# Editing a nanobody against a DUF3168 domain-containing protein

The nanobody covered a surface of the DUF3168 domain-containing protein where a helix bearing many charged side chains ran beside a hydrophobic patch and an adjoining loop. Every structure described here was computed, and every binding outcome was inferred from those models rather than measured.

Target sequence: MSDEQGIRAVADALYTMAERVMDAPTTLEIVPTAPAELPAAMVQMLPGDPVRKRYKNGDWVGVQRWALYLRVAVRDTEQRVGAVEVLQEATDRIEDAVPDLPAGCEFRGTAADGTPTMRDAAEDYETWQVTFSTEFKRTRERR

Starting nanobody: QVQLQESGGGLVQAGGSLRLSCAASGNVETLFGLGWYRQAPGKEREFVAAIYSRGTTLYADSVKGRFTISRDNAKNTVYLQMNSLKPEDTAVYYCASAFGKYWGQGTQVTVSS

Residues were numbered sequentially along each chain, not by an antibody convention. Initially, the binder's CDR1 loop spanned target Asp23 and Arg93, CDR2 faced the acidic side of the helix, and CDR3 reached the hydrophobic patch. Each trial edited the binder and was compared with the baseline, the best design up to that point.

## Trial 1: L31R+S97A

Binder Leu31 had hydrogen-bonded through its backbone to target Arg93, and binder Ser97 had bonded to target Asp23. L31R+S97A was predicted to impair binding and was dropped. The variant could not be placed reliably. Alanine lacks the serine hydroxyl, and arginine may have been repelled by target Arg93, but neither effect was isolated.

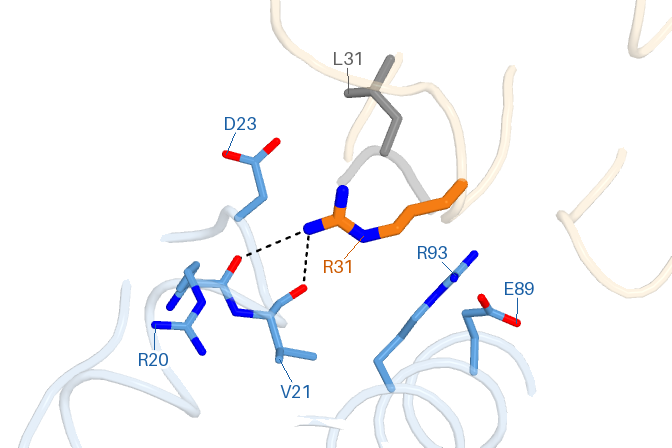
L31R is shown near target Asp23, Glu89 and Arg93, with the old side chain gray, the new one orange and target residues blue. Throughout, dashed lines are the polar contacts of just the one model drawn; the discussion ignores those that don't recur across predictions.

## Trial 2: T57K+K101G

Binder Thr57 in CDR2 had no consistent partner. Lys101 in CDR3 had formed a salt bridge with target Glu19, bonded to the target backbone at Glu19 and Met22, and rested against target Asp23. Predicted binding was much stronger with T57K+K101G, which became the baseline.

Gly101 made a backbone-to-backbone hydrogen bond with target Asp23, while Lys57 found no regular partner. Elsewhere, binder Phe99 gained target Met22 and binder Phe32 lost its packing against target Val21 and Asp23. Removing the lysine at 101 may have let CDR3 settle against the target loop, although an indirect contribution from Lys57 remained possible.

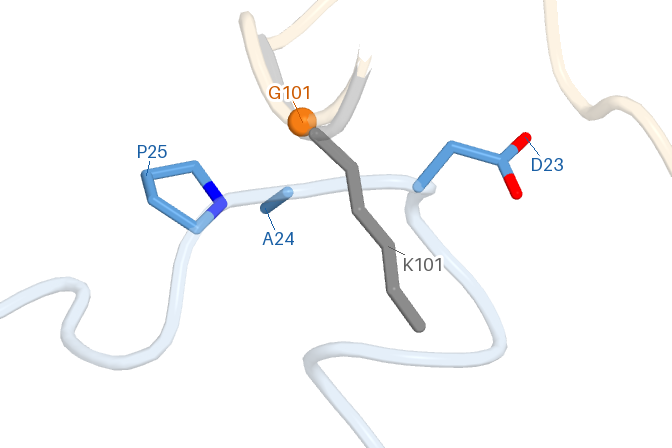
K101G is shown beside target Asp23, Ala24 and Pro25.

## Trial 3: G33Y+G101E

Binder Gly33 in CDR1 had only grazed target Asp23, the backbone partner of binder Gly101. The G33Y+G101E variant scored far below the baseline and yielded no dependable model of the complex. Tyrosine may have crowded the target loop, and glutamate may have been repelled by its aspartate.

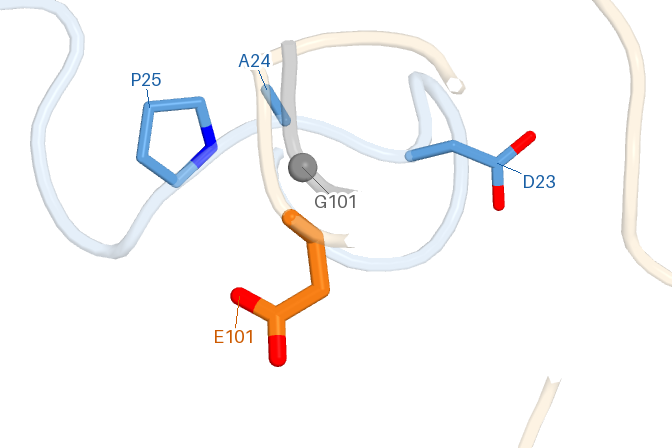
G101E appears with target Asp23, Ala24 and Pro25.

## Trial 4: Y52L+F99Y

Binder Tyr52 had rested on target Val86, while binder Phe99 sat among target Met22, Ala24, Pro39, Ala40, Ala41 and Leu70. Y52L+F99Y was predicted to bind worse and was set aside.

The binder shifted, bringing Leu52 against target Glu85. Tyr99 kept target Pro39 and Leu70 but moved toward the helix, bonding to the backbone of target Gln79. Its hydroxyl may have favored a polar partner outside the hydrophobic pocket, though Y52L could also have driven the movement.

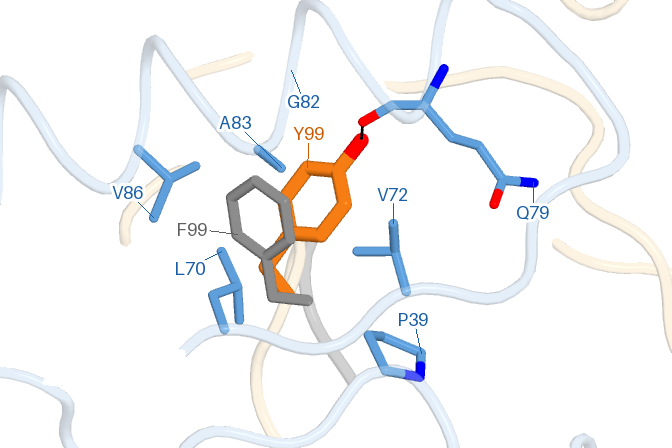
F99Y is drawn among target Pro39, Leu70, Gln79 and Val86.

## Trial 5: L31T+R54Y

L31T+R54Y replaced binder Leu31, whose backbone bonded to target Arg93, and binder Arg54, which lay against target Glu89 and formed a salt bridge with target Asp92. Predicted binding was much weaker, and the baseline stood. No reliable placement emerged, but losing a positive charge beside the acidic helix was a plausible cause.

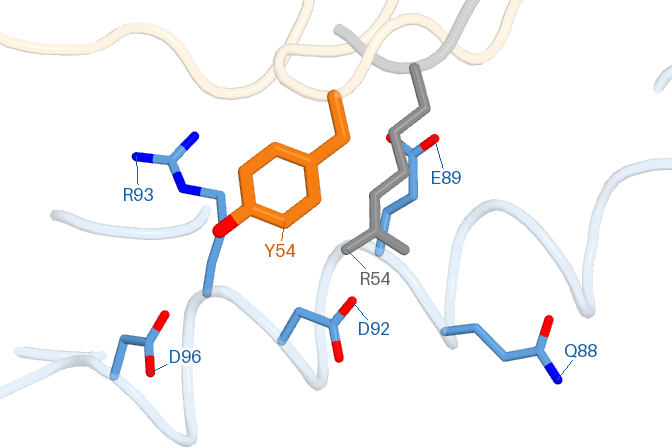
R54Y is shown with target Glu89, Asp92 and Arg93.

## Trial 6: S53R+R54S

In CDR2, Ser53 had hydrogen-bonded to target Glu89 and Arg93, and Arg54 had paired with target Asp92. Exchanging them through S53R+R54S was predicted to impair binding, and the swap was not kept.

In the repositioned binder, Ser54 bonded to target Glu85, while Arg53 touched target Glu89 but lay near the positive target Arg93. Moving the arginine apparently traded a salt bridge for repulsion.

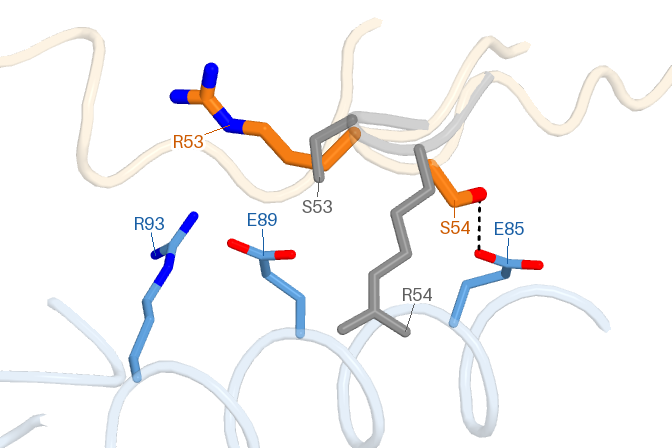
S53R+R54S is drawn beside target Glu85, Glu89 and Arg93.

## Trial 7: S53P+F99Y

Binder Ser53 had bridged target Glu89 and Arg93, and binder Phe99 had occupied the hydrophobic pocket. With S53P+F99Y, the design scored below the baseline.

The binder moved, and Pro53 touched target Glu89 without the serine's hydrogen bonds. Tyr99 gained target Val86 but lost target Ala24, Ala40 and Ala41. Either the missing bonds or the altered pocket fit could have been responsible.

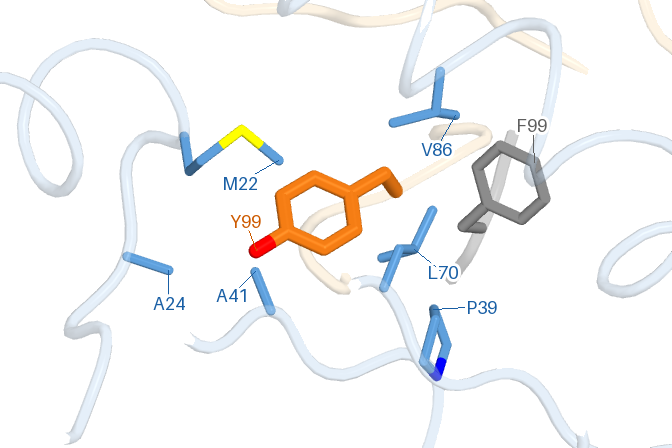
F99Y appears among target Met22, Pro39, Leu70 and Val86.

## Trial 8: L31Q+F32H

Binder Leu31 had a backbone bond to target Arg93. Its neighbor Phe32 lay against target Met22, Val86, Glu89, Ala90 and Arg93, with a backbone bond to target Asp23. L31Q+F32H was predicted to bind much worse and was discarded. Its position on the target was uncertain, but polar histidine may have poorly matched the largely nonpolar surface that phenylalanine had covered.

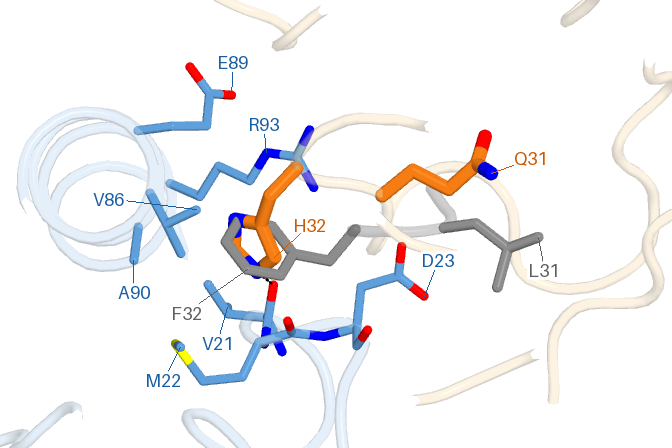
L31Q+F32H is shown with target Met22, Asp23, Val86 and Arg93.

## Trial 9: R54N+Y59S

Binder Arg54 had supplied the salt bridge to target Asp92, whereas binder Tyr59 only brushed target Gln79. R54N+Y59S scored far below the baseline, with no trustworthy arrangement of the complex. Neutral asparagine probably could not replace the charge pair, and shrinking residue 59 may also have disturbed CDR2.

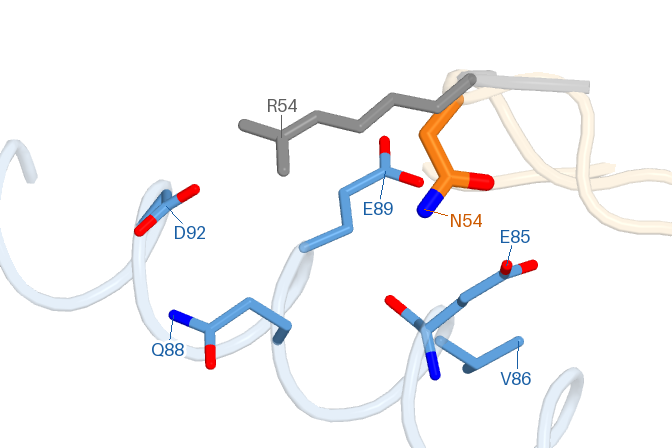
R54N is drawn near target Glu85, Glu89 and Asp92.

## Trial 10: S53G+G101T

Binder Ser53 had bonded to target Glu89 and Arg93, and binder Gly101 to the backbone of target Asp23. Together, S53G+G101T were predicted to impair binding greatly, and neither was retained.

Gly53 had no lasting contact, and Thr101 only skimmed target Asp23 and Ala24. Losing hydrogen bonds in both loops, with little packing in return, probably accounted for the decline.

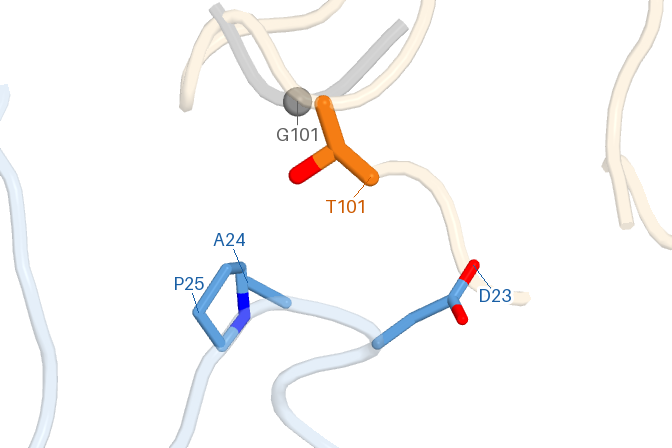
G101T is shown beside target Asp23, Ala24 and Pro25.

## Trial 11: G33Y+T56I

Binder Gly33 had lightly touched target Asp23. Thr56 in CDR2 had rested on target Gly82 and Val86 and hydrogen-bonded to target Glu85. For G33Y+T56I, predicted binding was far weaker, leaving the baseline unchanged.

The new contacts could not be assigned reliably. Isoleucine lacks a hydroxyl to offer the glutamate, but G33Y had also accompanied the large decline in trial 3, so crowding at 33 was another candidate.

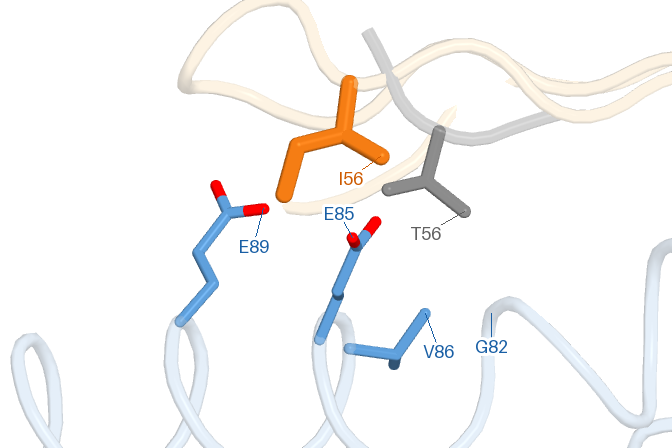
T56I appears with target Gly82, Glu85, Val86 and Glu89.

## Trial 12: F32L+Y52F

Binder Phe32 had covered target Met22, Val86, Glu89, Ala90 and Arg93, and binder Tyr52 had leaned on target Val86. F32L+Y52F was predicted to improve binding and was carried into the new baseline.

Leu32 kept target Met22, Glu89 and Arg93, along with the backbone bond to target Asp23, and Phe52 stayed on target Val86. Binder Glu44 came near the like-charged target Glu37. These contacts did not explain the gain, although a more compact hydrophobe at 32 or a less polar ring at 52 may have fitted more easily.

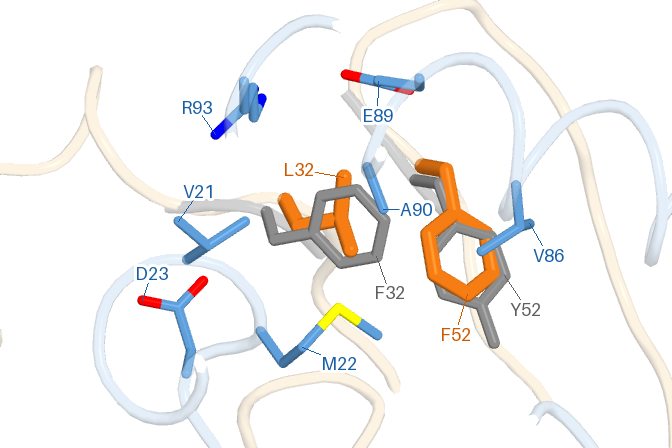
F32L+Y52F is drawn with target Met22, Val86, Glu89 and Arg93.

## Trial 13: T56F+F99W

Binder Thr56 had touched target Gly82, Glu85 and Val86, bonding to the glutamate, while binder Phe99 filled the pocket, now including target Val86. The T56F+F99W design was predicted to bind much worse and was dropped.

Trp99 kept the same partners, but Phe56 retained only target Gly82, which binder Leu58 no longer reached. This pointed to the lost hydrogen bond and packing at 56, without excluding strain from the larger tryptophan.

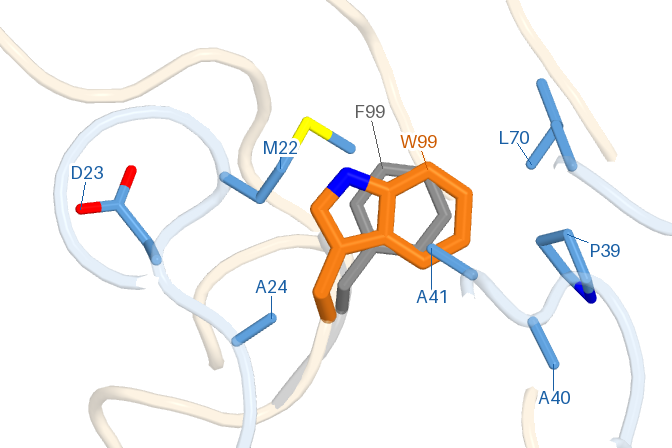
F99W is shown among target Met22, Ala24, Pro39 and Leu70.

## Trial 14: L32N+R54A

Binder Leu32 had lain against target Met22, Glu89 and Arg93, and binder Arg54 had engaged target Glu89 and Asp92. L32N+R54A scored far below the baseline and could not be positioned with confidence. The edits removed a hydrophobic side chain and a complementary charge at once, and either loss may have mattered.

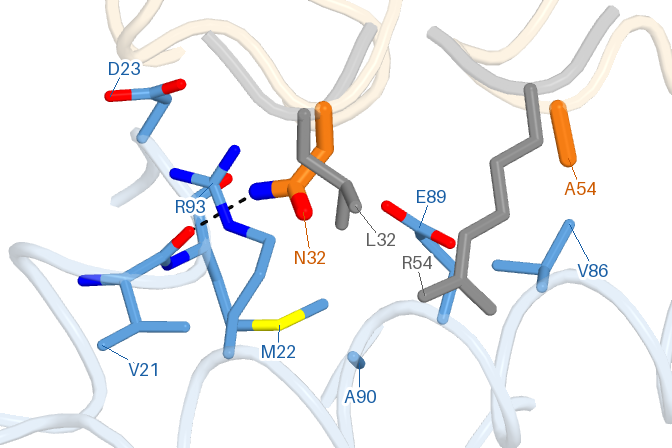
L32N+R54A appears with target Met22, Asp23, Glu89 and Arg93.

## Trial 15: Y59L+F99Y

Binder Tyr59 had made marginal contact with target Gln79, and binder Phe99 had sat in the pocket around target Pro39 and Leu70. Y59L+F99Y was predicted to impair binding severely and was not adopted.

Leu59 gained a backbone bond to target Gln79, but Tyr99 lost target Ala24 and binder Leu58 lost target Pro39. Tyr99 had also lost that alanine in trials 4 and 7, suggesting that the hydroxyl disturbed the ring's seating.

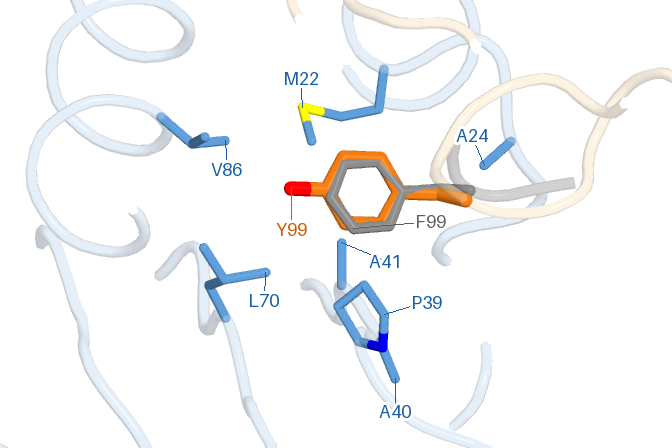
F99Y is drawn with target Met22, Ala24, Pro39 and Leu70.

## Trial 16: L32Y+Y59F

Binder Leu32 had contacted target Met22, Asp23, Glu89 and Arg93, while binder Tyr59 scarcely reached target Gln79. Predicted binding was weaker after L32Y+Y59F, so the baseline was kept.

Tyr32 added target Val86 and Ala90 and bonded to the valine's backbone, while the backbone of Phe59 bonded to target Gln79. The added contacts did not account for the decline. Burying a hydroxyl at 32 may have cost more than its bond returned.

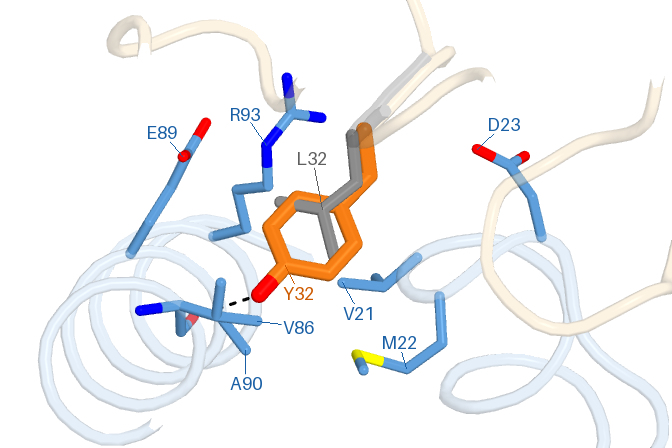
L32Y is shown near target Met22, Val86, Ala90 and Arg93.

## Trial 17: R54D+F99V

Binder Arg54 had paired with target Asp92, and binder Phe99 had spanned the pocket lined by target Met22, Pro39 and Leu70. The R54D+F99V variant scored far below the baseline, and its placement was unresolved. Aspartate was probably repelled by the acidic helix, and valine may have been too short to fill the pocket.

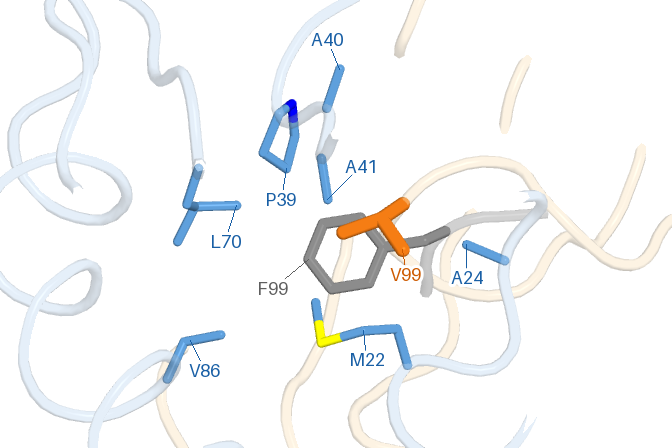
F99V appears among target Met22, Pro39, Leu70 and Val86.

## Trial 18: L31F+G101Q

Binder Leu31 had touched target Asp23 and bonded through its backbone to target Arg93, while binder Gly101 shared a backbone bond with that aspartate. L31F+G101Q left predicted binding essentially unchanged, and the baseline was retained.

Phe31 preserved the leucine's contacts. Gln101 lost the backbone bond but lay along target Asp23, Ala24 and Pro25, and binder Phe99 lost target Val86. The new packing may have offset these losses, suggesting that glycine was not essential at 101.

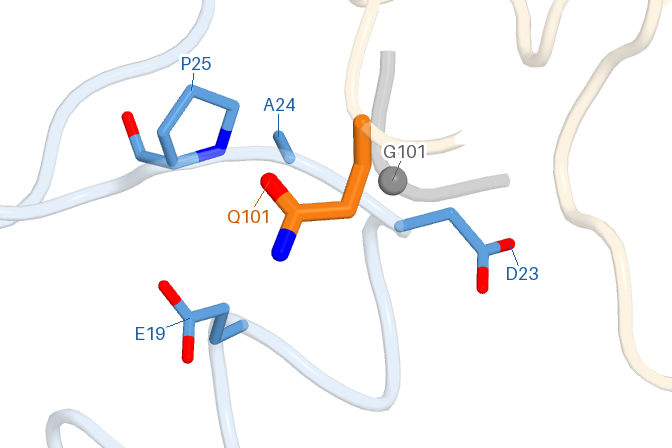
G101Q is drawn beside target Glu19, Asp23, Ala24 and Pro25.

## The resulting design and the target's preferences

The best design came from trial 12 and carried F32L+Y52F+T57K+K101G. It was predicted to bind much better than the starting nanobody.

Final nanobody: QVQLQESGGGLVQAGGSLRLSCAASGNVETLLGLGWYRQAPGKEREFVAAIFSRGTKLYADSVKGRFTISRDNAKNTVYLQMNSLKPEDTAVYYCASAFGGYWGQGTQVTVSS

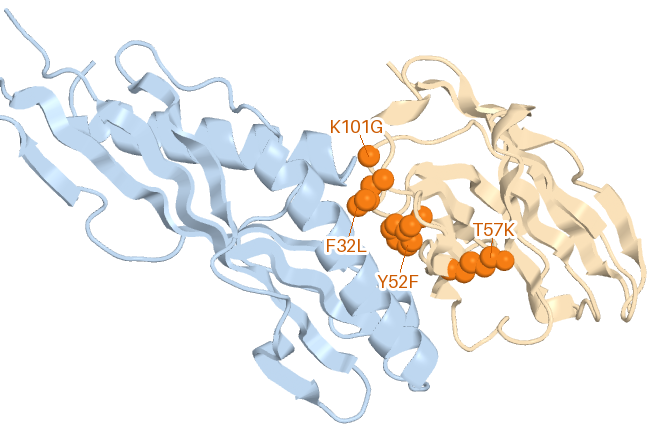
The whole final complex is shown with the target pale blue, the binder pale orange and the side chains that differ from the start as orange spheres.

Because edits always came in pairs, preferences at single positions remained inferences. The predictions favored a hydrophobic center, with binder Phe99 in the pocket around target Met22, Pro39 and Leu70, leucine or phenylalanine at binder position 32, and binder Phe52 on target Val86. Along the helix they favored small hydroxyl-bearing residues and a well-placed positive charge: binder Ser53 for target Glu89 and Arg93, binder Thr56 for target Glu85, and binder Arg54 for target Asp92. The unedited framework extended the modelled interface, with Phe47 against target Pro39, Asp61 paired with target Arg75, and Lys64 with target Asp76 and Glu78.

Beside target Asp23, the favored binders kept Gly33 and Ser97, with glycine or glutamine at 101 and leucine or phenylalanine at 31. The predictions disfavored binders with lysine, glutamate or threonine at 101, tyrosine at 33, polar groups at 32 or larger hydrophobes at 56, as well as every tested variant that replaced Ser53, Arg54 or Phe99.